The target is an AsnC family transcriptional regulator from Thermoprotei, possibly a single domain of it.

Target sequence: MVEAFVFINTDIGAEDEVLEALTKMPEVKEAMIVYGPYDLVVRIATDTTENLRKIVSDKIRRMQKIRSTTTLIIAKSIIK

Starting nanobody, numbered sequentially along the chain: QVQLQESGGGLVQAGGSLRLSCAASGNTDNIYLMGWYRQAPGKEREFVASIFSNGRILYADSVKGRFTISRDNAKNTVYLQMNSLKPEDTAVYYCAVLQASYSGGLRLPKYWGQGTQVTVSS

Modelled complex:
Amino acid sequence: MVEAFVFINTDIGAEDEVLEALTKMPEVKEAMIVYGPYDLVVRIATDTTENLRKIVSDKIRRMQKIRSTTTLIIAKSIIK
Amino acid sequence: QVQLQESGGGLVQAGGSLRLSCAASGNTDNIYLMGWYRQAPGKEREFVASIFSNGRILYADSVKGRFTISRDNAKNTVYLQMNSLKPEDTAVYYCAVLQASYSGGLRLPKYWGQGTQVTVSS
Repeated sequence: MVEAFVFINTDIGAEDEVLEALTKMPEVKEAMIVYGPYDLVVRIATDTTENLRKIVSDKIRRMQKIRSTTTLIIAKSIIK
Repeated sequence: QVQLQESGGGLVQAGGSLRLSCAASGNTDNIYLMGWYRQAPGKEREFVASIFSNGRILYADSVKGRFTISRDNAKNTVYLQMNSLKPEDTAVYYCAVLQASYSGGLRLPKYWGQGTQVTVSS
């Protein structure tokens, strides 16, 4: 199991539309509307790093009204 | 934590119908949406349909016009009416919920049911 955070900026006013599209993705474990330099953060999980890269490139980056994505693959985590 | 229980799966002939149910229990506060996904053998899990707390509905293109999602808010239960079933609809169907959490902003963690098998024979 490979997990990542994808930080997303959208076109102005498109946050809800992009969030809706993200809800369709089974790989999305959690979605967040945030304040700050990004509009959305999504936590995704896949079986391999290759599949994670494909999901980001082929599904997330292809969505309408996304201006940019930045992906951070989780190397280590603490789950409470 | 929210808990999900699916029911209604089974074996049906092509062209037939089935109705799936998914009941949410435990902590059911702030449900943002409930929906259905499916996973066929050897394939990745895919989106089927969802219904948002505000009543908005989404369908996958492959099921649009054949499947209908609905909700009973009093029971926190979502239904999937599946008509004109095809062998390609054979899969384990999973219920999912996105439950809003407002601590430190809006977070939408996803929770899954255990799945129910749907088999469509030709």

All structures and binding effects described here are inferred by computation, not observed in experiments.

## Candidate 1

Three swaps are made in the binder: Y to L at position 32, R to G at 107 and L to M at 108. The candidate is predicted to bind far worse, and the starting design stays.

No reliable bound structure emerges, so only the old contacts offer clues. In CDR3, R107 forms a salt bridge with target E30 and rests against target M32, which glycine cannot do. Binder L108 packs against target L19 and makes a backbone hydrogen bond with target A31, while binder Y32 only grazes the target. Losing the arginine is a plausible cost, but the swaps cannot be separated.

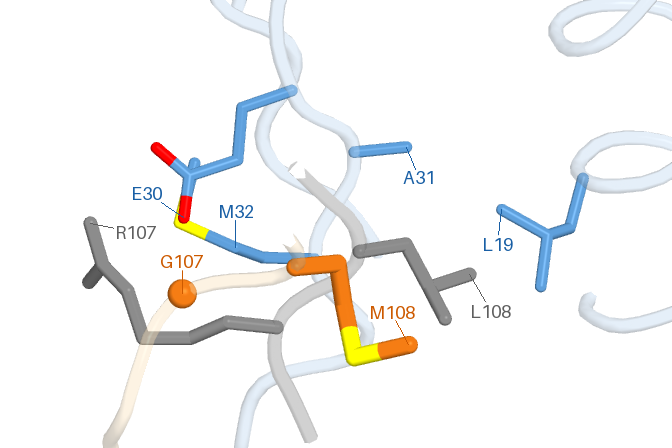
L to M at 108 and R to G at 107 are overlaid on the earlier pose, with old side chains gray, new ones orange and target L19, E30, A31 and M32 blue. Only one of the repeated predictions is pictured each time, with dashes for its possible hydrogen bonds; the text goes by what most predictions agree on, which may be fewer bonds.

## Candidate 2

A single swap, F to V at position 52 in CDR2, is predicted to be strongly deleterious and is dropped.

The phenylalanine lies against E20 on the target's helix. With valine, the complex cannot be modelled with confidence. In these surroundings, the smaller side chain may leave too little to hold CDR2 against the helix.

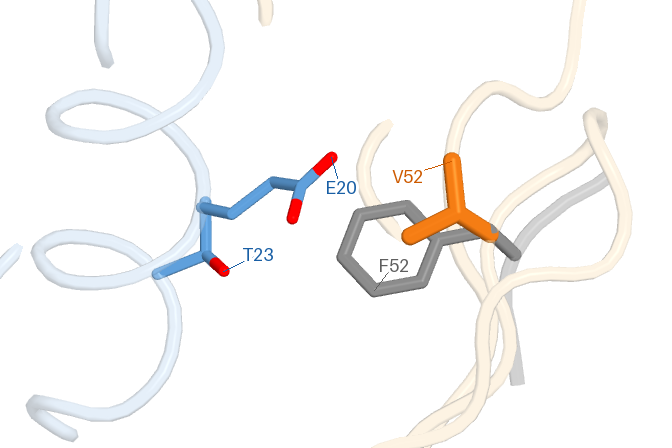
F to V at 52 is shown with target E20 and T23.

## Candidate 3

This candidate combines S to Q at position 50 with F to V at 52. It is predicted to bind better and becomes the best design so far.

Serine makes no lasting contact, whereas the longer glutamine reaches target T23 and hydrogen bonds to it. V52 only brushes target E20. Elsewhere, binder Y32 gains packing against target L19 and binder K110 bonds to the target's T23 backbone, while binder R56 and P109 lose some packing. Since the valine alone fares so poorly, the glutamine appears to make the difference, probably by giving CDR2 another anchor.

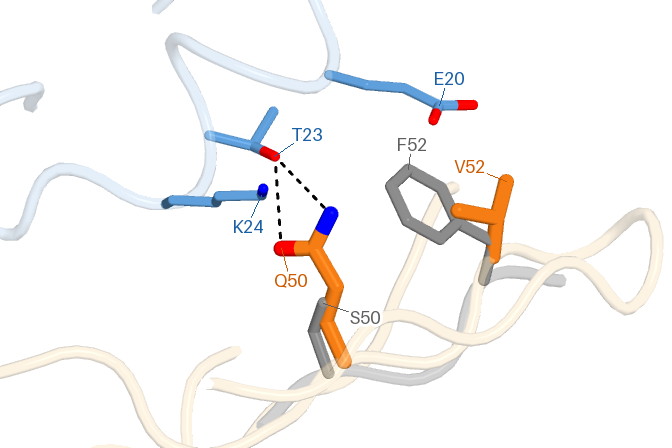
S to Q at 50 and F to V at 52 appear beside target E20, T23 and K24.

## Candidate 4

The swaps are L to F at position 58, G to F at 104 and L to F at 108. By the score, the result is far inferior to candidate 3, which is kept.

Binder L58 lightly touches target E20 and K24, G104 has no stable contact, and L108 sits against target L19. The variant has no dependable pose. Three added rings may crowd the interface or distort CDR3, but none can be singled out.

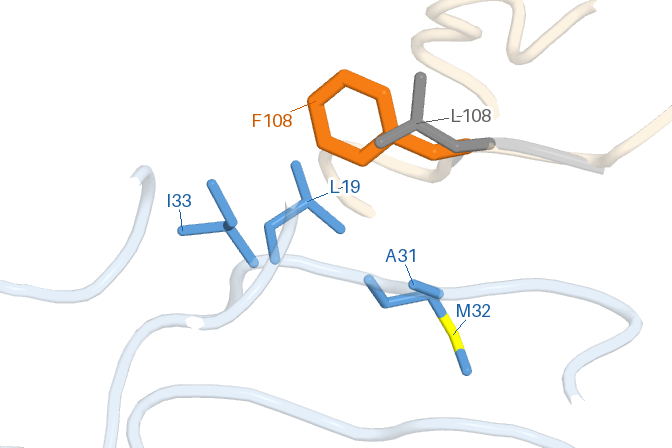
L to F at 108 is drawn with target L19, A31, M32 and I33.

## Candidate 5

With L to Y at position 58 alone, the binder is predicted to bind worse, so candidate 3 stands.

Where leucine only skims target E20 and K24, tyrosine packs against both and hydrogen bonds to E20. Binder Y32, Q50 and V52 also gain contacts with that glutamate. These changes look favorable and do not explain the outcome: more contacts need not mean better predicted binding.

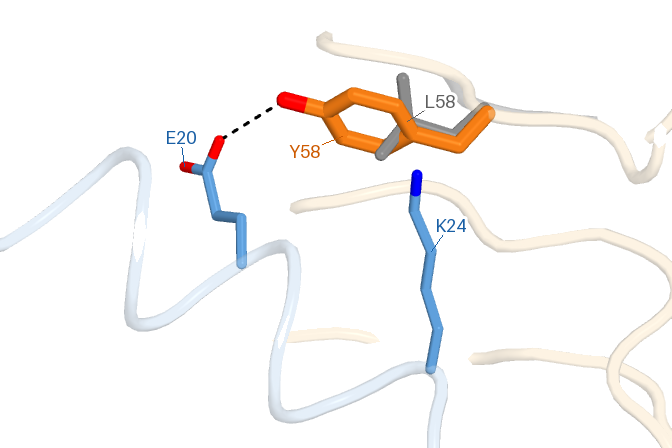
L to Y at 58 is shown next to target E20 and K24.

## Candidate 6

Here V to T at position 52 accompanies G to A at 104. The pair is predicted to be highly deleterious and is set aside.

Neither original residue contributes much contact, yet the variant cannot be placed reliably on the target. Threonine adds polarity near target E20, and alanine restricts backbone shapes that glycine allows in CDR3. Either might matter, but the contacts give no answer.

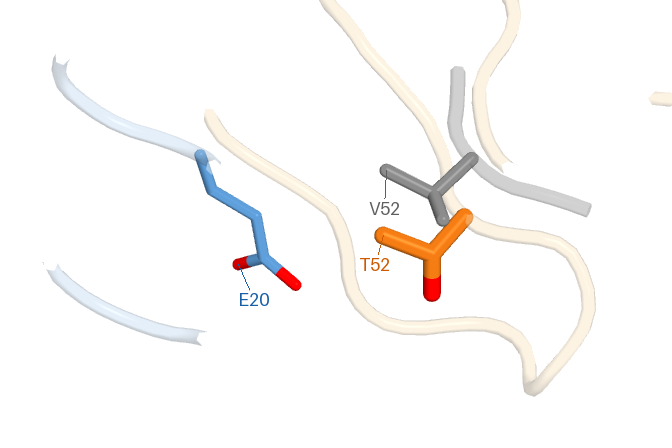
V to T at 52 is pictured with target E20.

## Candidate 7

Two CDR3 swaps come next, L to I at position 98 and G to I at 105. The candidate is predicted to bind much worse than candidate 3, which remains the best design so far.

Binder L98 packs against target T23, and G105 just reaches target I33. No trustworthy pose shows what the replacements do. Isoleucine branches close to the backbone, so it could alter the fit at 98 or strain the loop at 105.

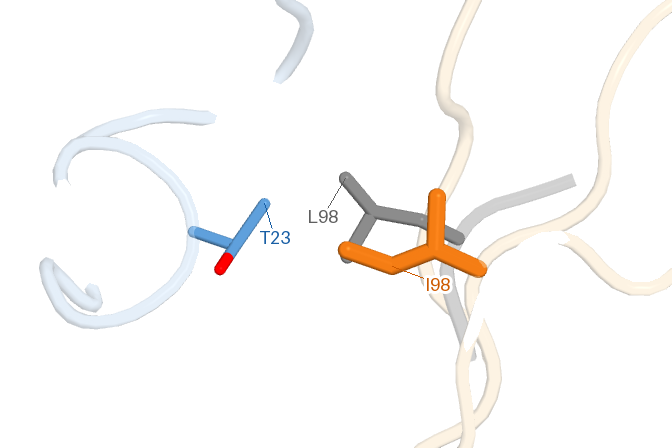
L to I at 98 is displayed with target T23.

## Candidate 8

This candidate carries L to W at position 98 and P to F at 109. It is superior by the score, and both swaps are carried forward.

Leucine packs only against target T23. Tryptophan keeps that contact, extends across target V28, K29 and E30, and hydrogen bonds to the T23 backbone. Its broad ring and NH donor seem well suited to this patch between helix and strand. Binder F109 packs against target E30, which proline hardly reaches. Meanwhile, binder K110 trades its bond to the target's T23 backbone for one to P26, R56 regains packing, and Y32 and L106 lose some. The credit belongs to the pair.

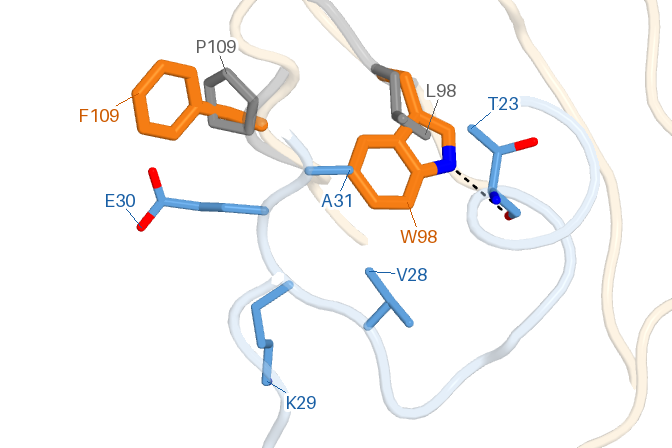
L to W at 98 and P to F at 109 are shown with target T23, V28, K29, E30 and A31.

## Candidate 9

The swaps are L to P at position 33, L to W at 106 and K to G at 110. Predicted binding is far worse, and candidate 8 is retained.

The model finds no convincing complex. Beforehand, binder L33 packs against target T23, and L106 makes a backbone hydrogen bond with target I33. Binder K110 bonds to the backbone of target M25, P26, V28 and K29. Glycine removes the lysine's donor group, while proline could distort CDR1 and tryptophan crowd CDR3. Any of these may contribute.

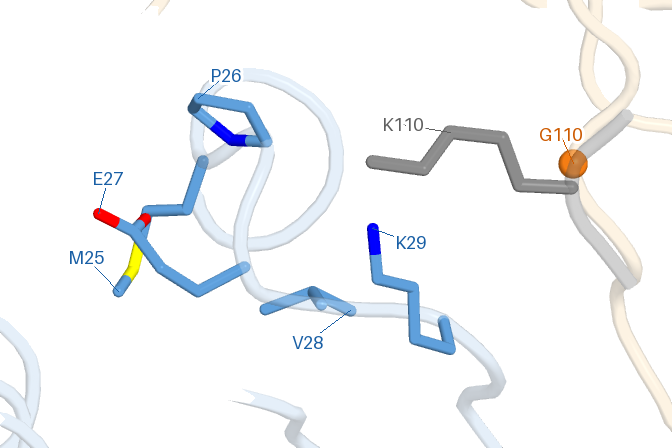
K to G at 110 is drawn beside target residues M25 through K29.

## Candidate 10

Next come W to Y at position 98, G to R at 104 and K to L at 110. Together they are predicted to be strongly deleterious, leaving candidate 8 in place.

Y98 still packs against target T23 and bonds to the V28 backbone, but it loses tryptophan's wider coverage and its bond to T23. L110 keeps the backbone pairing with target K29 and packs against it, yet has no side-chain donor for the M25, P26 and V28 backbone. R104 finds no steady partner, and binder Y37 loses its bond to target K24. The thinner hydrogen-bond network probably contributes to the drop.

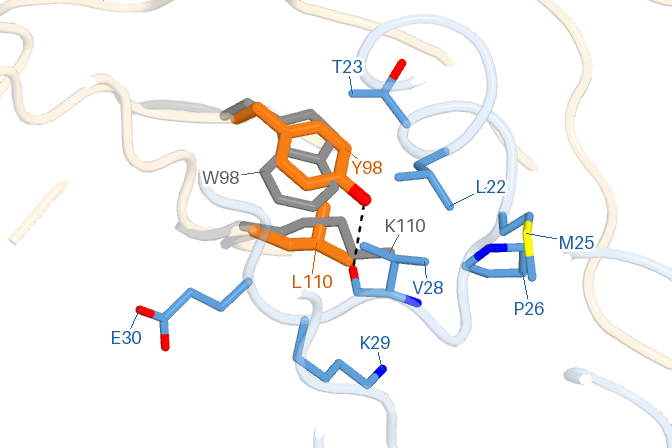
W to Y at 98 and K to L at 110 appear with target T23, M25, P26, V28, K29 and E30.

## Candidate 11

This candidate pairs R to H at position 56 with W to F at 98. It is far inferior by the score, and neither swap is kept.

Binder R56 forms a salt bridge with target E20, which the shorter, mostly neutral histidine is unlikely to preserve. Phenylalanine lacks the NH with which tryptophan can bond to the target's T23 backbone. Two polar anchors may thus go at once, though the pose is too uncertain to confirm it.

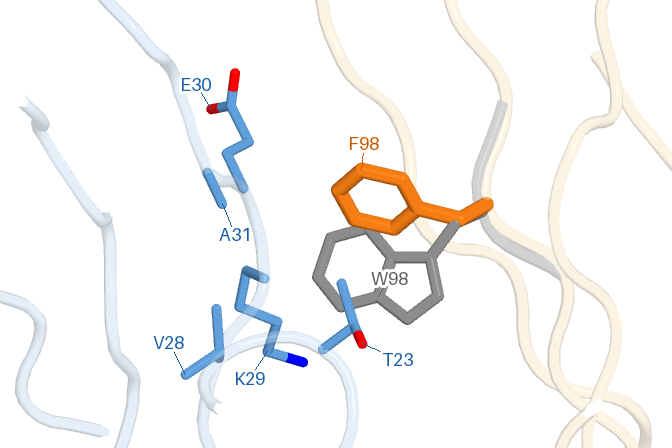
W to F at 98 is overlaid on the earlier pose with target T23, V28, K29, E30 and A31.

## Candidate 12

Three neighbors change: L to W at position 108, F to H at 109 and K to V at 110. The binder is predicted to bind much worse, so candidate 8 stays.

W108 keeps leucine's contacts and adds packing against target I33. H109 gives up packing against target E30 for a bond to the K29 backbone. V110, like leucine before it, pairs with target K29 but loses the bonds to M25, P26 and V28. Binder Y37 also loses contacts with target K24 and P26. Extra packing along the strand apparently does not offset the weaker grip on this target loop.

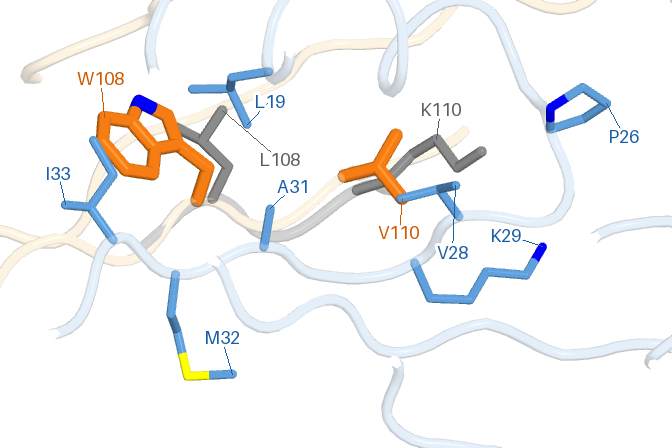
L to W at 108 and K to V at 110 are shown with target L19, P26, V28, K29, A31 and I33.

## Candidate 13

On its own, L to V at position 106 is predicted to be deleterious, and the best design so far is unchanged.

Both residues make the same backbone hydrogen bond with target I33. The losses lie over in CDR2, where binder R56 and L58 stop packing against target E20. The binder may shift slightly, but the local contacts do not account for the result.

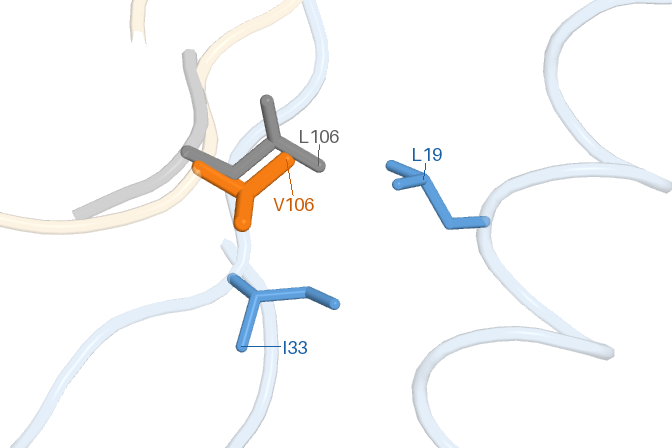
L to V at 106 is pictured near target L19 and I33.

## Candidate 14

This candidate joins L to Y at position 58, L to V at 106 and K to R at 110. It is predicted to bind better and replaces candidate 8 as the best design so far.

Y58 adds a hydrogen bond to target E20, and V106 keeps the bond with target I33. R110 loses the bond to target M25 but keeps those to P26, V28 and K29, and now packs against K29. Arginine, like lysine, offers a long chain tipped with donors. Binder Y32, Q50 and V52 gain contacts on the target's helix, while Y37 and R56 lose some.

The first two swaps are each predicted to be deleterious alone, the tyrosine in an earlier background. Arginine is never tried alone, so the gain may come from it or from the combination.

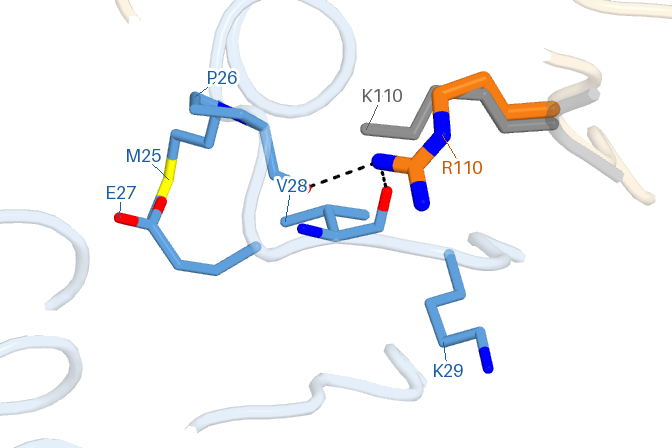
K to R at 110 is displayed with target residues M25 through K29.

## Candidate 15

The swaps are R to K at position 56, Y to L at 58 and W to Y at 98. The score finds this candidate inferior, and candidate 14 holds.

K56 preserves the salt bridge with target E20 and adds packing. L58, however, loses the hydrogen bond to E20 and the contact with target K24. Y98 again covers less of the target than tryptophan. Binder Y32, Q50 and V52 also give up their recent gains. The losses around 58 and 98 seem likelier causes than the lysine.

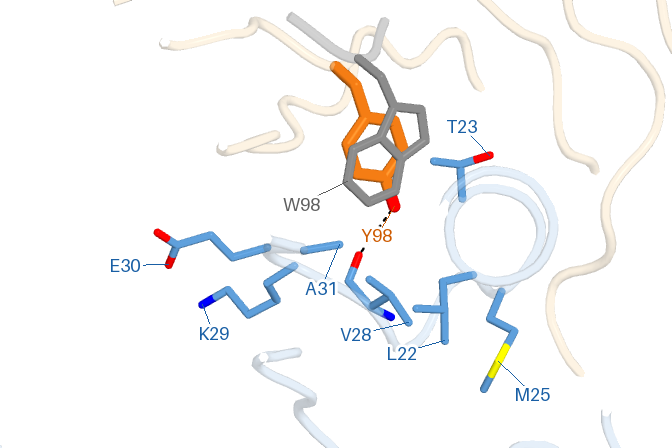
W to Y at 98 is drawn with target T23, V28, K29 and E30.

## Candidate 16

A single CDR1 swap, L to A at position 33, is predicted to be beneficial and is kept.

Leucine packs against target T23, whereas alanine makes no persistent contact. Binder Y32 now packs against T23 and gives up its bond to target E20, which binder N54 engages instead. Binder Y37 regains its bond to the target's K24 backbone, although Q50 loses packing against K24 and R110 loses its bond to target V28. Removing bulk may let the neighbors settle more comfortably around the helix.

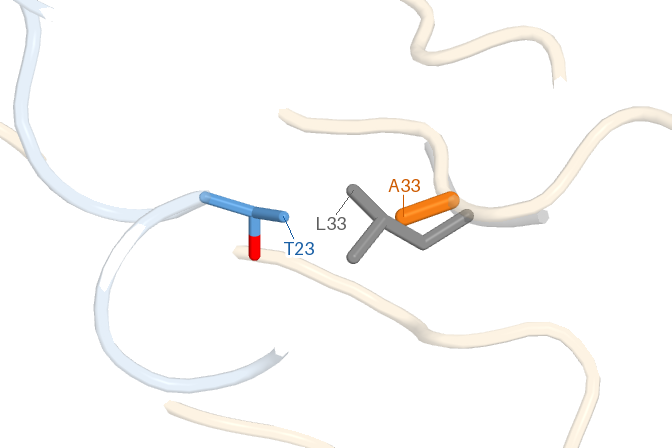
L to A at 33 is shown beside target T23.

## What the predictions favor

Candidate 16 is the best design overall. It is predicted to bind far better than the starting nanobody, and its interface is modelled with confidence.

Final sequence: QVQLQESGGGLVQAGGSLRLSCAASGNTDNIYAMGWYRQAPGKEREFVAQIVSNGRIYYADSVKGRFTISRDNAKNTVYLQMNSLKPEDTAVYYCAVWQASYSGGVRLFRYWGQGTQVTVSS

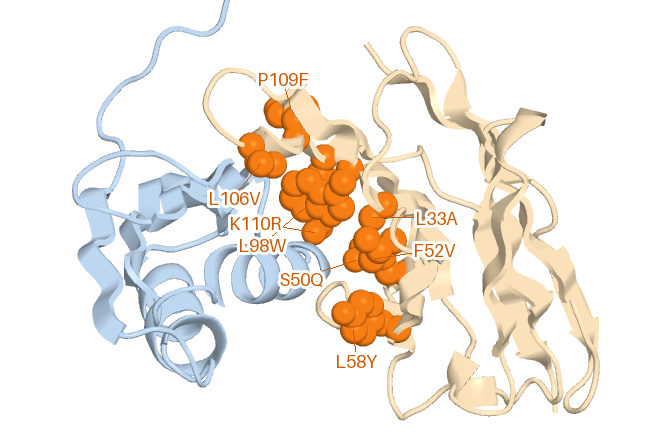
The whole final complex is shown with the target pale blue, the binder pale orange and side chains that differ from the start as orange spheres.

On the target's helix, the predictions favor hydrogen-bond donors and a positive charge around E20, supplied by binder N54, Y58 and R56. Around target T23, they favor glutamine at binder position 50, a small residue at 33 and tryptophan at 98, which spans from helix to strand. Binder framework residues Y37, R45, F47 and W112 cover target K24 and P26 throughout the successive best designs, though they are never varied.

The exposed backbone of the target's loop around P26 appears to want a long, positively charged donor at binder position 110. Along the target's strand, binder residues 106, 108 and 110 make backbone hydrogen bonds with I33, A31 and K29. Hydrophobic L108 covers target L19, while charged R107 and aromatic F109 engage target E30.

The predictions argue against smaller rings at 98, glycine or aliphatic residues at 110, and replacing the glycines at 104 and 105, although all of these are tried only alongside other swaps. Valine at 52, tyrosine at 58 and valine at 106 are favored only in combination, so each is best judged in the context of the whole design.